# Refining an antibody against a DUF3168 protein

The target is a DUF3168 domain-containing protein, and the sequence used here may be just one domain of it.

Target sequence: MVDPNVLADLLLAKLRSLPDIGARVYDGLVPERVPEAGGYIRPYIAFHAGLAADLPGERDLTGLVDVTVADWSPQTTVVGPDARICRIAAQQVTAALTNLPIGGGWLMPDPDAFRVTRPLPDTQATPARAYLPLQWRLITN

Starting antibody Fv: VH: EVQLVESGGGLVQPGKSLKLSCEASGFTFSKYVMHWVRQAPGRGLESVAYIYQNGKETKYADAVKGRFTVSRDNAKNLLFLQMNILKSEDTAMYYCARIHYSVSYWGQGTMVTVSS VL: DIQMTQSPSSLPASLGDRVTINCQASQDIHHFLNWYQQKPGKAPKLLIYYAFVRADGVPSRFSGSGSGRDSSFTISSLESEDIGSYYCQQYNESLLTFGPGTKLEIK

A model of the two together, with the target as the first chain:
């Protein structure tokens, strides 16, 4: 299994390569004041790598090697200045990460994760913003 | 129901000062960045200044830095533009605006004419 | 400072025409661009934000596209109430700047 810290670094690098939103990818700690112009916050990503766990007992097709499958489930919370832009940014992240080859597997939306299907308001934030958590899972053969 | 009403415009000589006001109603004024935008006769729109919700952070166009000061009184729902050392190129309709992503609200403007 | 240009500066068109107005920025502004309509004697009205998102209550005949330095605004079928001036406005950097405007006239 690939080291979870290496997986996190690879995913951060991919997110940071995305046009525009890639300039604002935060590994766990979001700045007290996020980038903005004229009171319009720019879309950003809060990244939470999580821990990986090995899945027991999987073998390759030859039966000669016991292949450990990672159960790594990172979260990317997409934030926008309103719900519409948050959804647009979330769709861009989803398109970039779905089927992304990483760590000997690929990422997919996590079907077992908590389902937040629409952006939620952050009532404590100034300026106002909306957020949408996206949960991922590393899939291996 | 959102209303923005500018006042304080008029004819003024170069080098003099003028203070514009904008009264806001129909929304929670203190939650929004507020803008001053101007439009010279027959010309396009030009951003002048804006002020953040708490009144402590401001931004200015280069053409007005050091001469204009934007301020707000959140208790009275008032936005102000203090214009000092006025020049003929400051002649314009001055709009008070709440510029927000999905909706913008503008006043009808107040005319400032700087002429000898 | 980000400089904005628009083309054409004046655009005569007939009812029912498809109308396109172009906007160029002096540097990459990504999708941080608005389109405003200003009818004669009135304050500007926001039509499009984030380069392609229609503002609340804006008819579907209005659309925007583009990113980076080049953006466009389209009216799919011109109606008589669409007369006025159209402005792009960038908000990628701290000072917001407008394009010089395009005057749309019914011929």
């Amino acid at each position: 299994m690939v080291d979870p810290n290496v997986l996190a670094d690879l995913l951060l690098a991919k997110l940071r390569s995305l046009p525009d939103i890639g300039a604002r990818v935060y590994d766990g700690l979001v700045p007290e004041r996020v980038p903005e112009a004229g009171g319009y916050i720019r879309p950003y990503i809060a990244f939470h790598a999580g821990l990986a766990a090995d899945l027991p007992g999987e073998r390759d097709l030859t039966g000669l090697v016991d292949v450990t499958v990672a159960d790594w489930s990172p979260q990317t919370t997409v934030v926008g200045p309103d719900a519409r832009i948050c959804r647009i940014a979330a769709q861009q992240v989803t398109a970039a990460l779905t089927n992304l080859p990483i760590g000997g597997g690929w990422l997919m939306p996590d079907p077992d994760a908590f389902r937040v299907t629409r952006p939620l308001p952050d009532t404590q934030a100034t300026p106002a913003r909306a957020y949408l958590p996206l949960q991922w899972r590393l899939i291996t053969n | 129901e959102v209303q923005l009403v500018e006042s304080g415009g008029g004819l003024v000589q170069p080098g003099k000062s003028l203070k514009l006001s904008c009264e806001a109603s129909g929304f929670t004024f203190s939650k929004y960045v507020m803008h001053w935008v101007r439009q010279a006769p027959g010309r396009g729109l030009e951003s002048v200044a804006y002020i953040y919700q708490n009144g402590k952070e401001t931004k200015y166009a280069d053409a007005v830095k050091g001469r204009f000061t934007v301020s707000r009184d959140n208790a009275k729902n008032l936005l102000f533009l203090q214009m000092n050392i006025l020049k003929s190129e400051d002649t314009a309709m001055y709009y008070c605006a709440r510029i927000h992503y999905s909706v913008s609200y503008w006043g009808q403007g107040t005319m400032v004419t700087v002429s000898s | 400072d980000i400089q904005m240009t628009q083309s054409p500066s004046s655009l005569p068109a007939s009812l029912g025409d498809r109308v396109t107005i172009n906007c160029q920025a002096s540097q990459d502004i990504h999708h941080f661009l608005n389109w405003y309509q200003q009818k004669p004697g009135k304050a500007p009205k926001l039509l499009i934000y984030y380069a392609f998102v229609r503002a609340d209550g804006v008819p579907s005949r209005f659309s925007g596209s583009g990113s980076g330095r080049d953006s466009s605004f389209t009216i799919s079928s011109l109606e008589s109430e669409d007369i006025g001036s159209y402005y792009c406005q960038q908000y990628n950097e701290s000072l917001l700047t407008f394009g010089p405007g395009t005057k749309l006239e019914i011929k």

The site combines loops and a helix. One target loop runs from R33 through E36, G38, G39 and Y40 to R42 and P43, with D20 nearby. Another, carrying P81 and D82, leads into the helix that presents R84, I85 and I88.

Antibody residues are always marked heavy or light, and unmarked residues belong to the target. Numbering is sequential along each chain. All structures and outcomes here are computational predictions, not measurements. Each trial is compared with the baseline, the best design so far.

## 1. Heavy 101 and light 49

Heavy Y101→F + light Y49→D ranks far worse than the starting design. In the baseline, heavy Y101 lies against Y40, P81 and I85 and hydrogen bonds to the I41 backbone, while light Y49 bonds to D82 and touches I85. Phenylalanine lacks the hydroxyl, and aspartate may bring a repelling charge near D82. These remain guesses, since the variant cannot be placed reliably on the target.

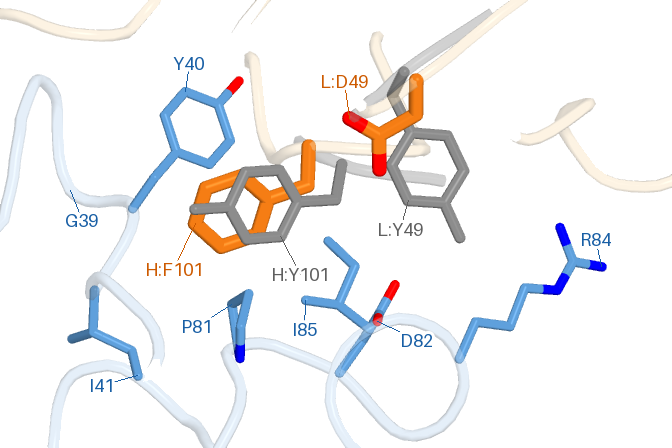
Heavy Y101→F + light Y49→D is overlaid on the earlier pose, with old side chains gray, new ones orange, and target residues, including Y40, D82 and I85, blue. Here and below, any dashes link polar atoms that lie close in one sampled model; some don't hold up in repeat predictions, and the text doesn't count them.

## 2. Heavy 102 and light 50

Heavy S102→K + light Y50→I ranks far worse. Heavy S102 only grazes D82, and light Y50 rests on I85. Lysine might seem a good partner for D82, but it is much longer than serine, and positive R84 is close by. Isoleucine gives up an aromatic face. With no dependable pose, neither explanation can be checked.

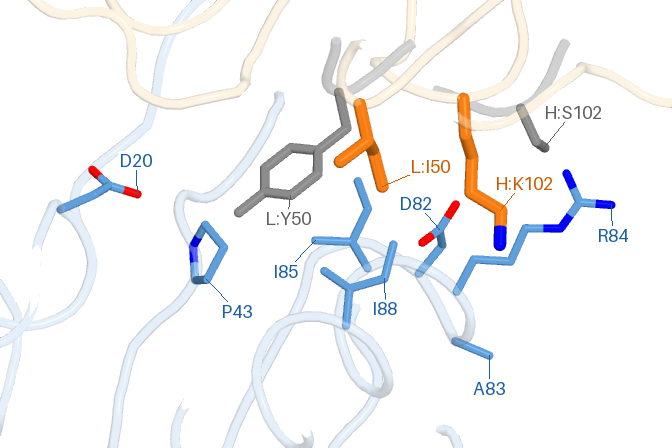
Heavy S102→K + light Y50→I is overlaid on the earlier pose near D82, R84 and I85.

## 3. Heavy 52 and light 32

With heavy Y52→F + light F32→I, the design ranks far worse. The first substitution removes the hydroxyl that bonds to E36, and the second removes a ring lying across D20, R42 and P43. Either loss could matter, but the predicted complex is too uncertain to show new contacts.

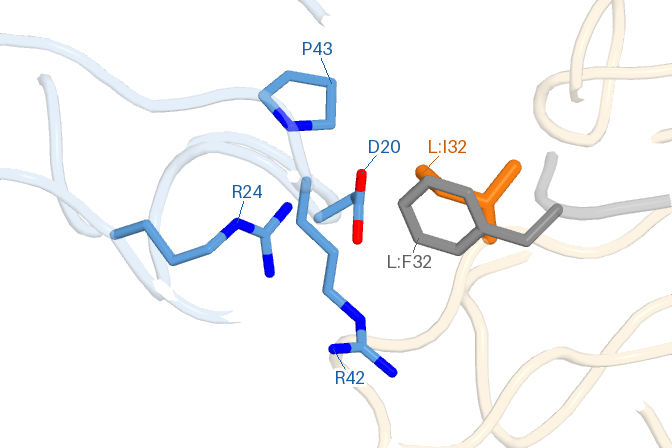
Light F32→I is shown with D20, R24, R42 and P43.

## 4. Light 32 and 91

The pair light F32→L + light Y91→H ranks far worse. Leucine keeps light 32 hydrophobic but loses its flat face, and histidine offers Y40 a smaller, more polar ring than light Y91 does. Poorer packing is plausible, although no reliable pose emerges to confirm it.

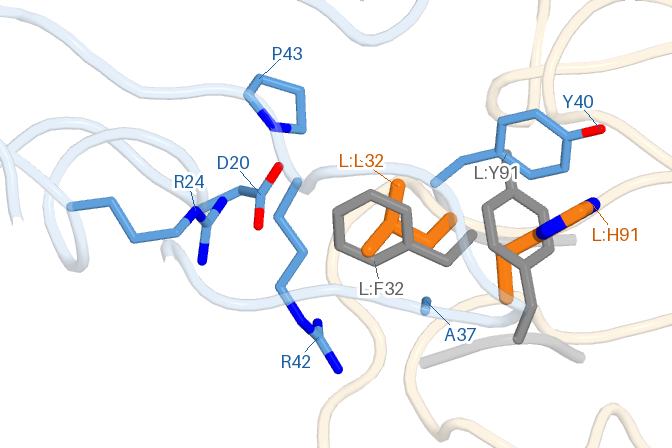
Light F32→L + light Y91→H appears beside D20, Y40 and R42.

## 5. Light 32 and 91

Light F32→Y + light Y91→D ranks better and becomes the baseline. Light Y32 keeps a ring against D20 and R42 and adds a hydrogen bond to D20. Light D91 still touches Y40 and now hydrogen bonds to it, a natural pairing of carboxylate and tyrosine hydroxyl. Together these gains seem to outweigh the bonds that heavy Y50 and heavy Y101 lose to the target backbone.

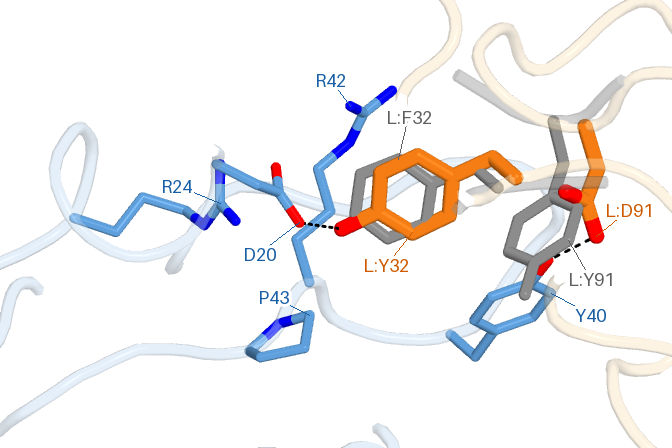
Light F32→Y + light Y91→D is drawn with D20, R24, Y40 and R42.

## 6. Heavy 101 and light 49

Heavy Y101→A + light Y49→I ranks better, and both substitutions carry forward. Heavy A101 still reaches Y40, P81 and D82, though no longer I85. Light 49, which by now bonds to R84 and leans on I85, only brushes them as isoleucine.

Elsewhere, heavy H35 gains a hydrogen bond to the G38 backbone and heavy Y52 meets G39, while some light-chain contact with the helix fades. Smaller side chains may let the glycine loop settle closer, but neither substitution can be credited alone.

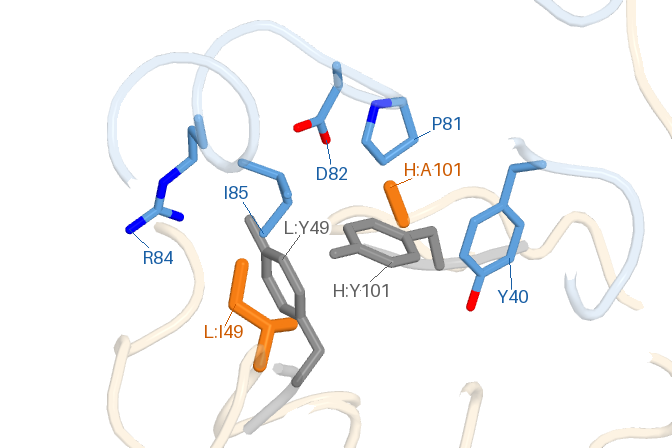
Heavy Y101→A + light Y49→I is shown among Y40, P81, D82, R84 and I85.

## 7. Heavy 52 and 99

The variant heavy Y52→D + heavy I99→R ranks worse. Heavy Y52 bonds to E36 and lies against both it and G39, whereas the short aspartate holds no lasting contact and shares the charge of E36. Heavy R99, like the isoleucine before it, merely skims G38 and Y40. Heavy H35 and heavy Y50 also lose G38, suggesting a looser fit around this loop.

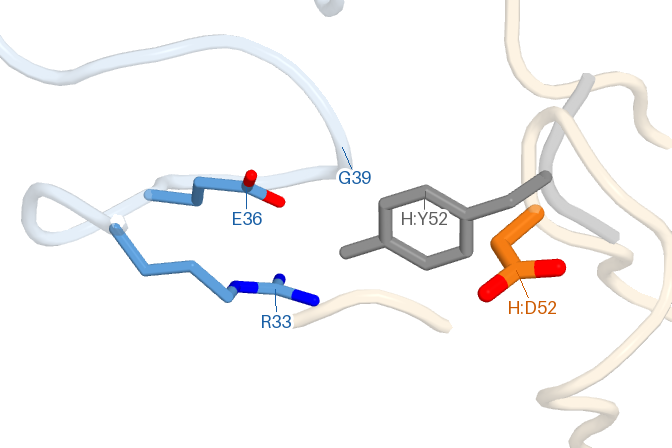
Heavy Y52→D is seen with R33, E36 and G39.

## 8. Heavy 50 and 57

Heavy Y50→N + heavy E57→D ranks worse than the baseline. Heavy Y50 rests on G38 and heavy E57 forms a salt bridge with R33, but neither replacement stays in touch with the target. Reach is the likely problem: aspartate keeps the charge of glutamate but is one carbon shorter, and asparagine is much smaller than tyrosine.

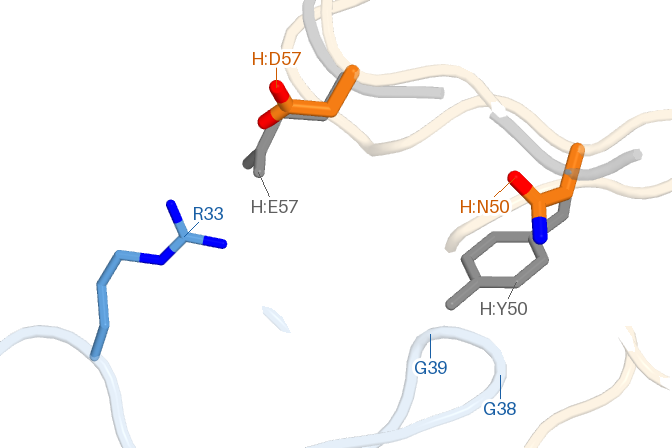
Heavy Y50→N + heavy E57→D appears with R33, G38 and G39.

## 9. Heavy 99

On its own, heavy I99→L ranks worse. Both isomers make only glancing contact with G38 and Y40, so direct contacts do not explain the result. However, heavy H35 and heavy Y50 lose their contacts with G38. The branching of isoleucine may help position the residues that receive the loop.

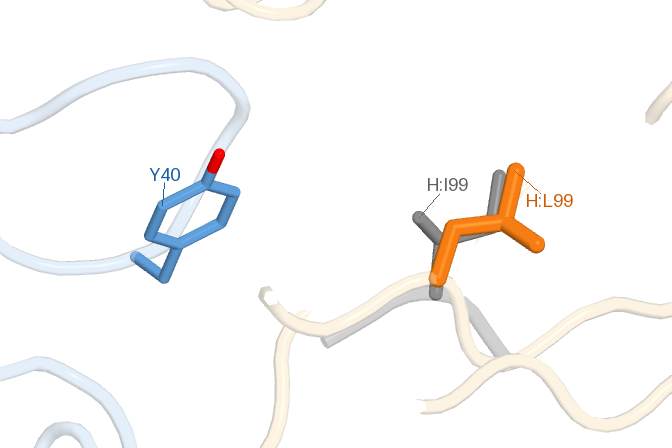
Heavy I99→L is drawn beside Y40.

## 10. Heavy 50 and 101, light 55

Heavy Y50→D + heavy A101→I + light A55→Y ranks worse. Heavy D50 loses G38, heavy I101 trades Y40, P81 and D82 for I85, and light 55 remains at the fringe of R84. The whole pose shifts, breaking the bonds from heavy H35 to G38 and heavy Y52 to E36. New contact between heavy V33 and Y40 apparently does not compensate.

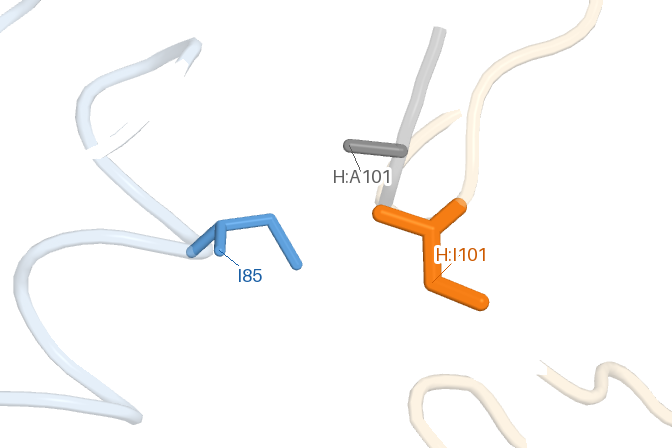
Heavy A101→I is shown near I85, with the earlier antibody overlaid on the new pose.

## 11. Light 53

Light V53→A ranks better and is kept. Valine and alanine alike hardly reach R84 and I88, so the benefit is probably indirect. With the smaller side chain, light I49 comes to rest on R84 and the backbone of light N92 hydrogen bonds to R42. Trimming this edge may let the light chain sit closer.

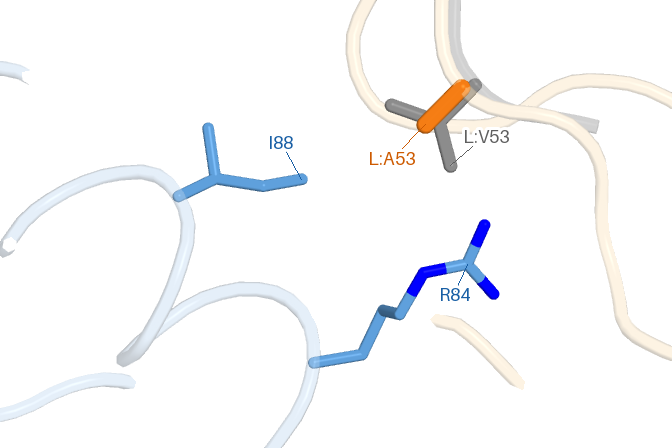
Light V53→A appears next to R84 and I88.

## 12. Light 53 and 91

Combining light A53→S + light D91→V gives a design that ranks worse. Serine is as peripheral to the helix as alanine. The clearer change is at light 91, where valine cannot hydrogen bond to Y40 and only grazes it and A37. That loss is the likelier cause, though the pair does not isolate it.

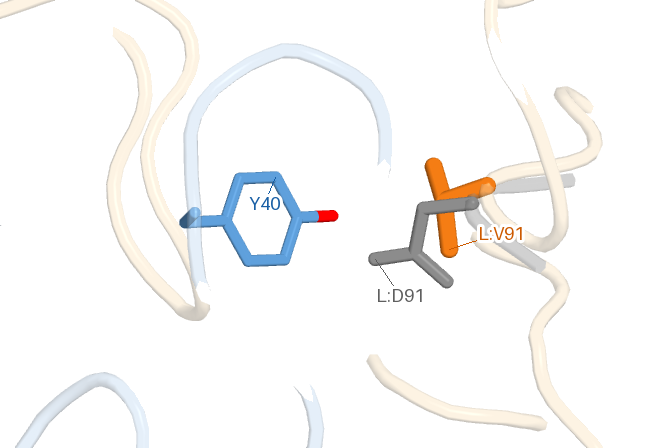
Light D91→V is shown with Y40.

## 13. Light 49, 92 and 94

Light I49→Y + light N92→Y + light S94→D ranks better, and all three enter the baseline. The restored light Y49 covers I85 as well as R84. Light Y92 retains the backbone bond to R42 and adds packing, as aromatic rings often do against arginine. Light D94 bonds to the G38 backbone, as serine did, and also touches A37.

Heavy Y50 additionally meets G39, and light Y32 meets R42. The group seems to work by adding packing while preserving hydrogen bonds.

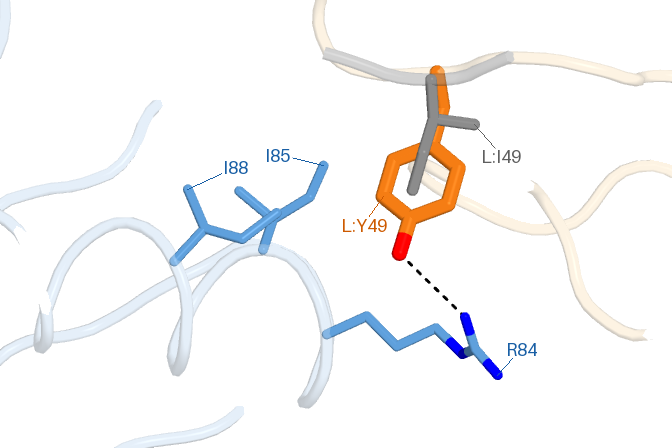
Light I49→Y is drawn with R84, I85 and I88.

## 14. Heavy 50

The single substitution heavy Y50→T ranks far worse. The tyrosine lies over G38 and G39, while threonine makes no stable contact, and light D94 loses A37 as well. Glycines leave their backbone open to a broad ring, which a short, branched side chain probably cannot replace. Here the cost traces to heavy 50 alone.

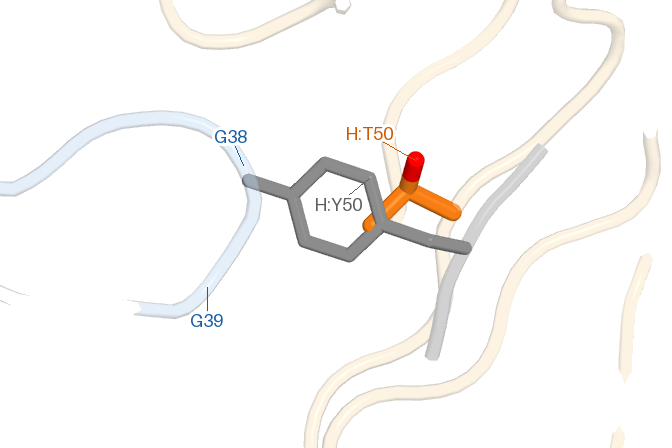
Heavy Y50→T is seen beside G38 and G39.

## 15. Heavy 50 and light 49

Heavy Y50→D + light Y49→G ranks far worse. Aspartate lets go of G38 and G39, glycine lets go of R84 and I85, and heavy Y52 loses its bond to E36. Removing rings from both the loop and the helix seems to cost much more than a new contact between heavy V33 and G38 returns.

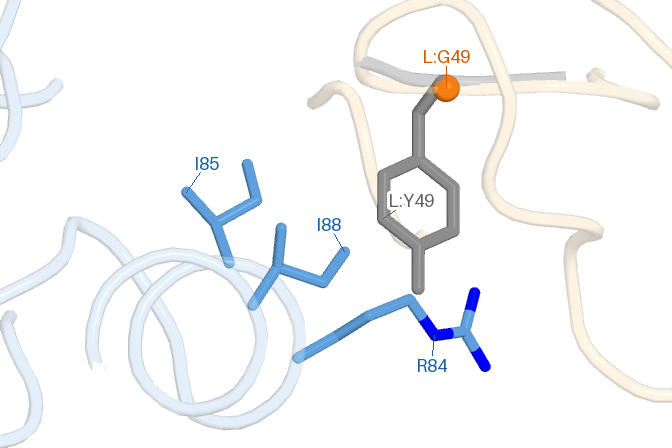
Light Y49→G appears with R84, I85 and I88.

## 16. Light 32 and 92

With light Y32→E + light Y92→L, the antibody ranks far worse. Light Y32 hydrogen bonds to D20 and R24 and lies against D20, R42 and P43. Glutamate instead puts a negative charge near D20, where repulsion is expected. Light L92 loses both the backbone bond and the close packing with R42, and several heavy-chain contacts with the glycine loop disappear too.

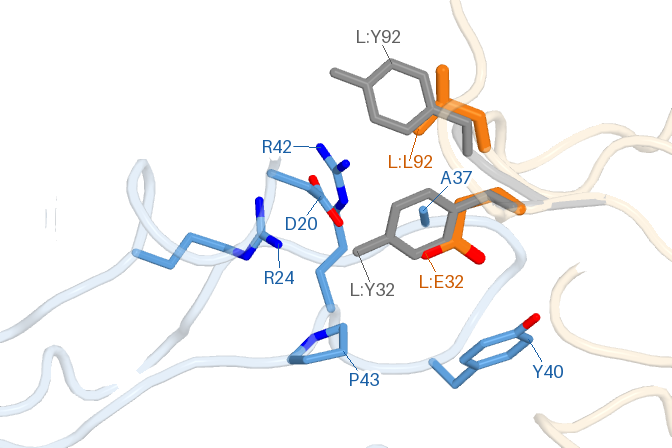
Light Y32→E + light Y92→L is shown among D20, R24, R42 and P43.

## 17. Heavy 50 and light 94

Heavy Y50→F + light D94→H ranks worse. Phenylalanine keeps G39 but loses G38. Histidine touches G38, yet gives up the hydrogen bond to its backbone and the contact with A37. Heavy H35 also parts from G38. A ring alone may not be enough at heavy 50, although the missing hydroxyl cannot be separated from the change at light 94.

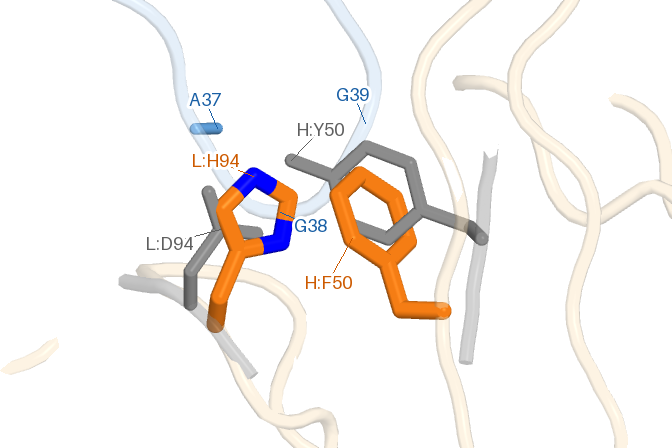
Heavy Y50→F + light D94→H is drawn with A37, G38 and G39.

## The final design and what the target favors

The best design is the one from trial 13, which ranks far better than the start and has a confidently predicted interface. It carries heavy Y101→A + light F32→Y + light V53→A + light Y91→D + light N92→Y + light S94→D, with light 49 back at its original tyrosine.

Final sequence: VH: EVQLVESGGGLVQPGKSLKLSCEASGFTFSKYVMHWVRQAPGRGLESVAYIYQNGKETKYADAVKGRFTVSRDNAKNLLFLQMNILKSEDTAMYYCARIHASVSYWGQGTMVTVSS VL: DIQMTQSPSSLPASLGDRVTINCQASQDIHHYLNWYQQKPGKAPKLLIYYAFARADGVPSRFSGSGSGRDSSFTISSLESEDIGSYYCQQDYEDLLTFGPGTKLEIK

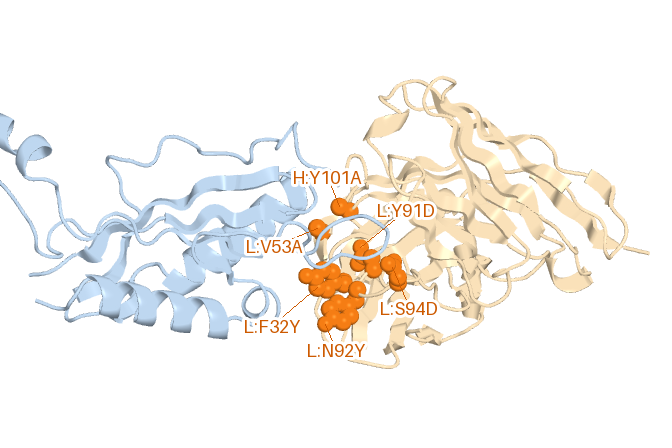
The final complex shows the target in pale blue and the antibody in pale orange, with side chains that differ from the start as orange spheres.

The predictions favor a close fit around the target loop from E36 to Y40. Tyrosines at heavy 50 and heavy 52 cover its glycines, with the clearest evidence for heavy 50. Heavy H35 and light D94 bond to the G38 backbone, light D91 bonds to Y40, and isoleucine is preferred at heavy 99, apparently as support.

Around D20 and R42, they favor tyrosines at light 32 and light 92, combining flat surfaces with hydrogen bonds. Along the helix, light Y49, light Y50 and light F52 cover R84, I85 and I88, although isoleucine at light 49 is tolerated alongside heavy A101. Small alanines suit heavy 101 and light 53, and acidic heavy E57 and light D56 pair with R33 and R84 respectively.

The predictions argue against short side chains at heavy 50 and heavy 52, nonaromatic or acidic ones at light 32, and losing the polar partner of Y40 at light 91. Even a conservative substitution is best avoided if it draws heavy H35 and heavy Y50 away from G38.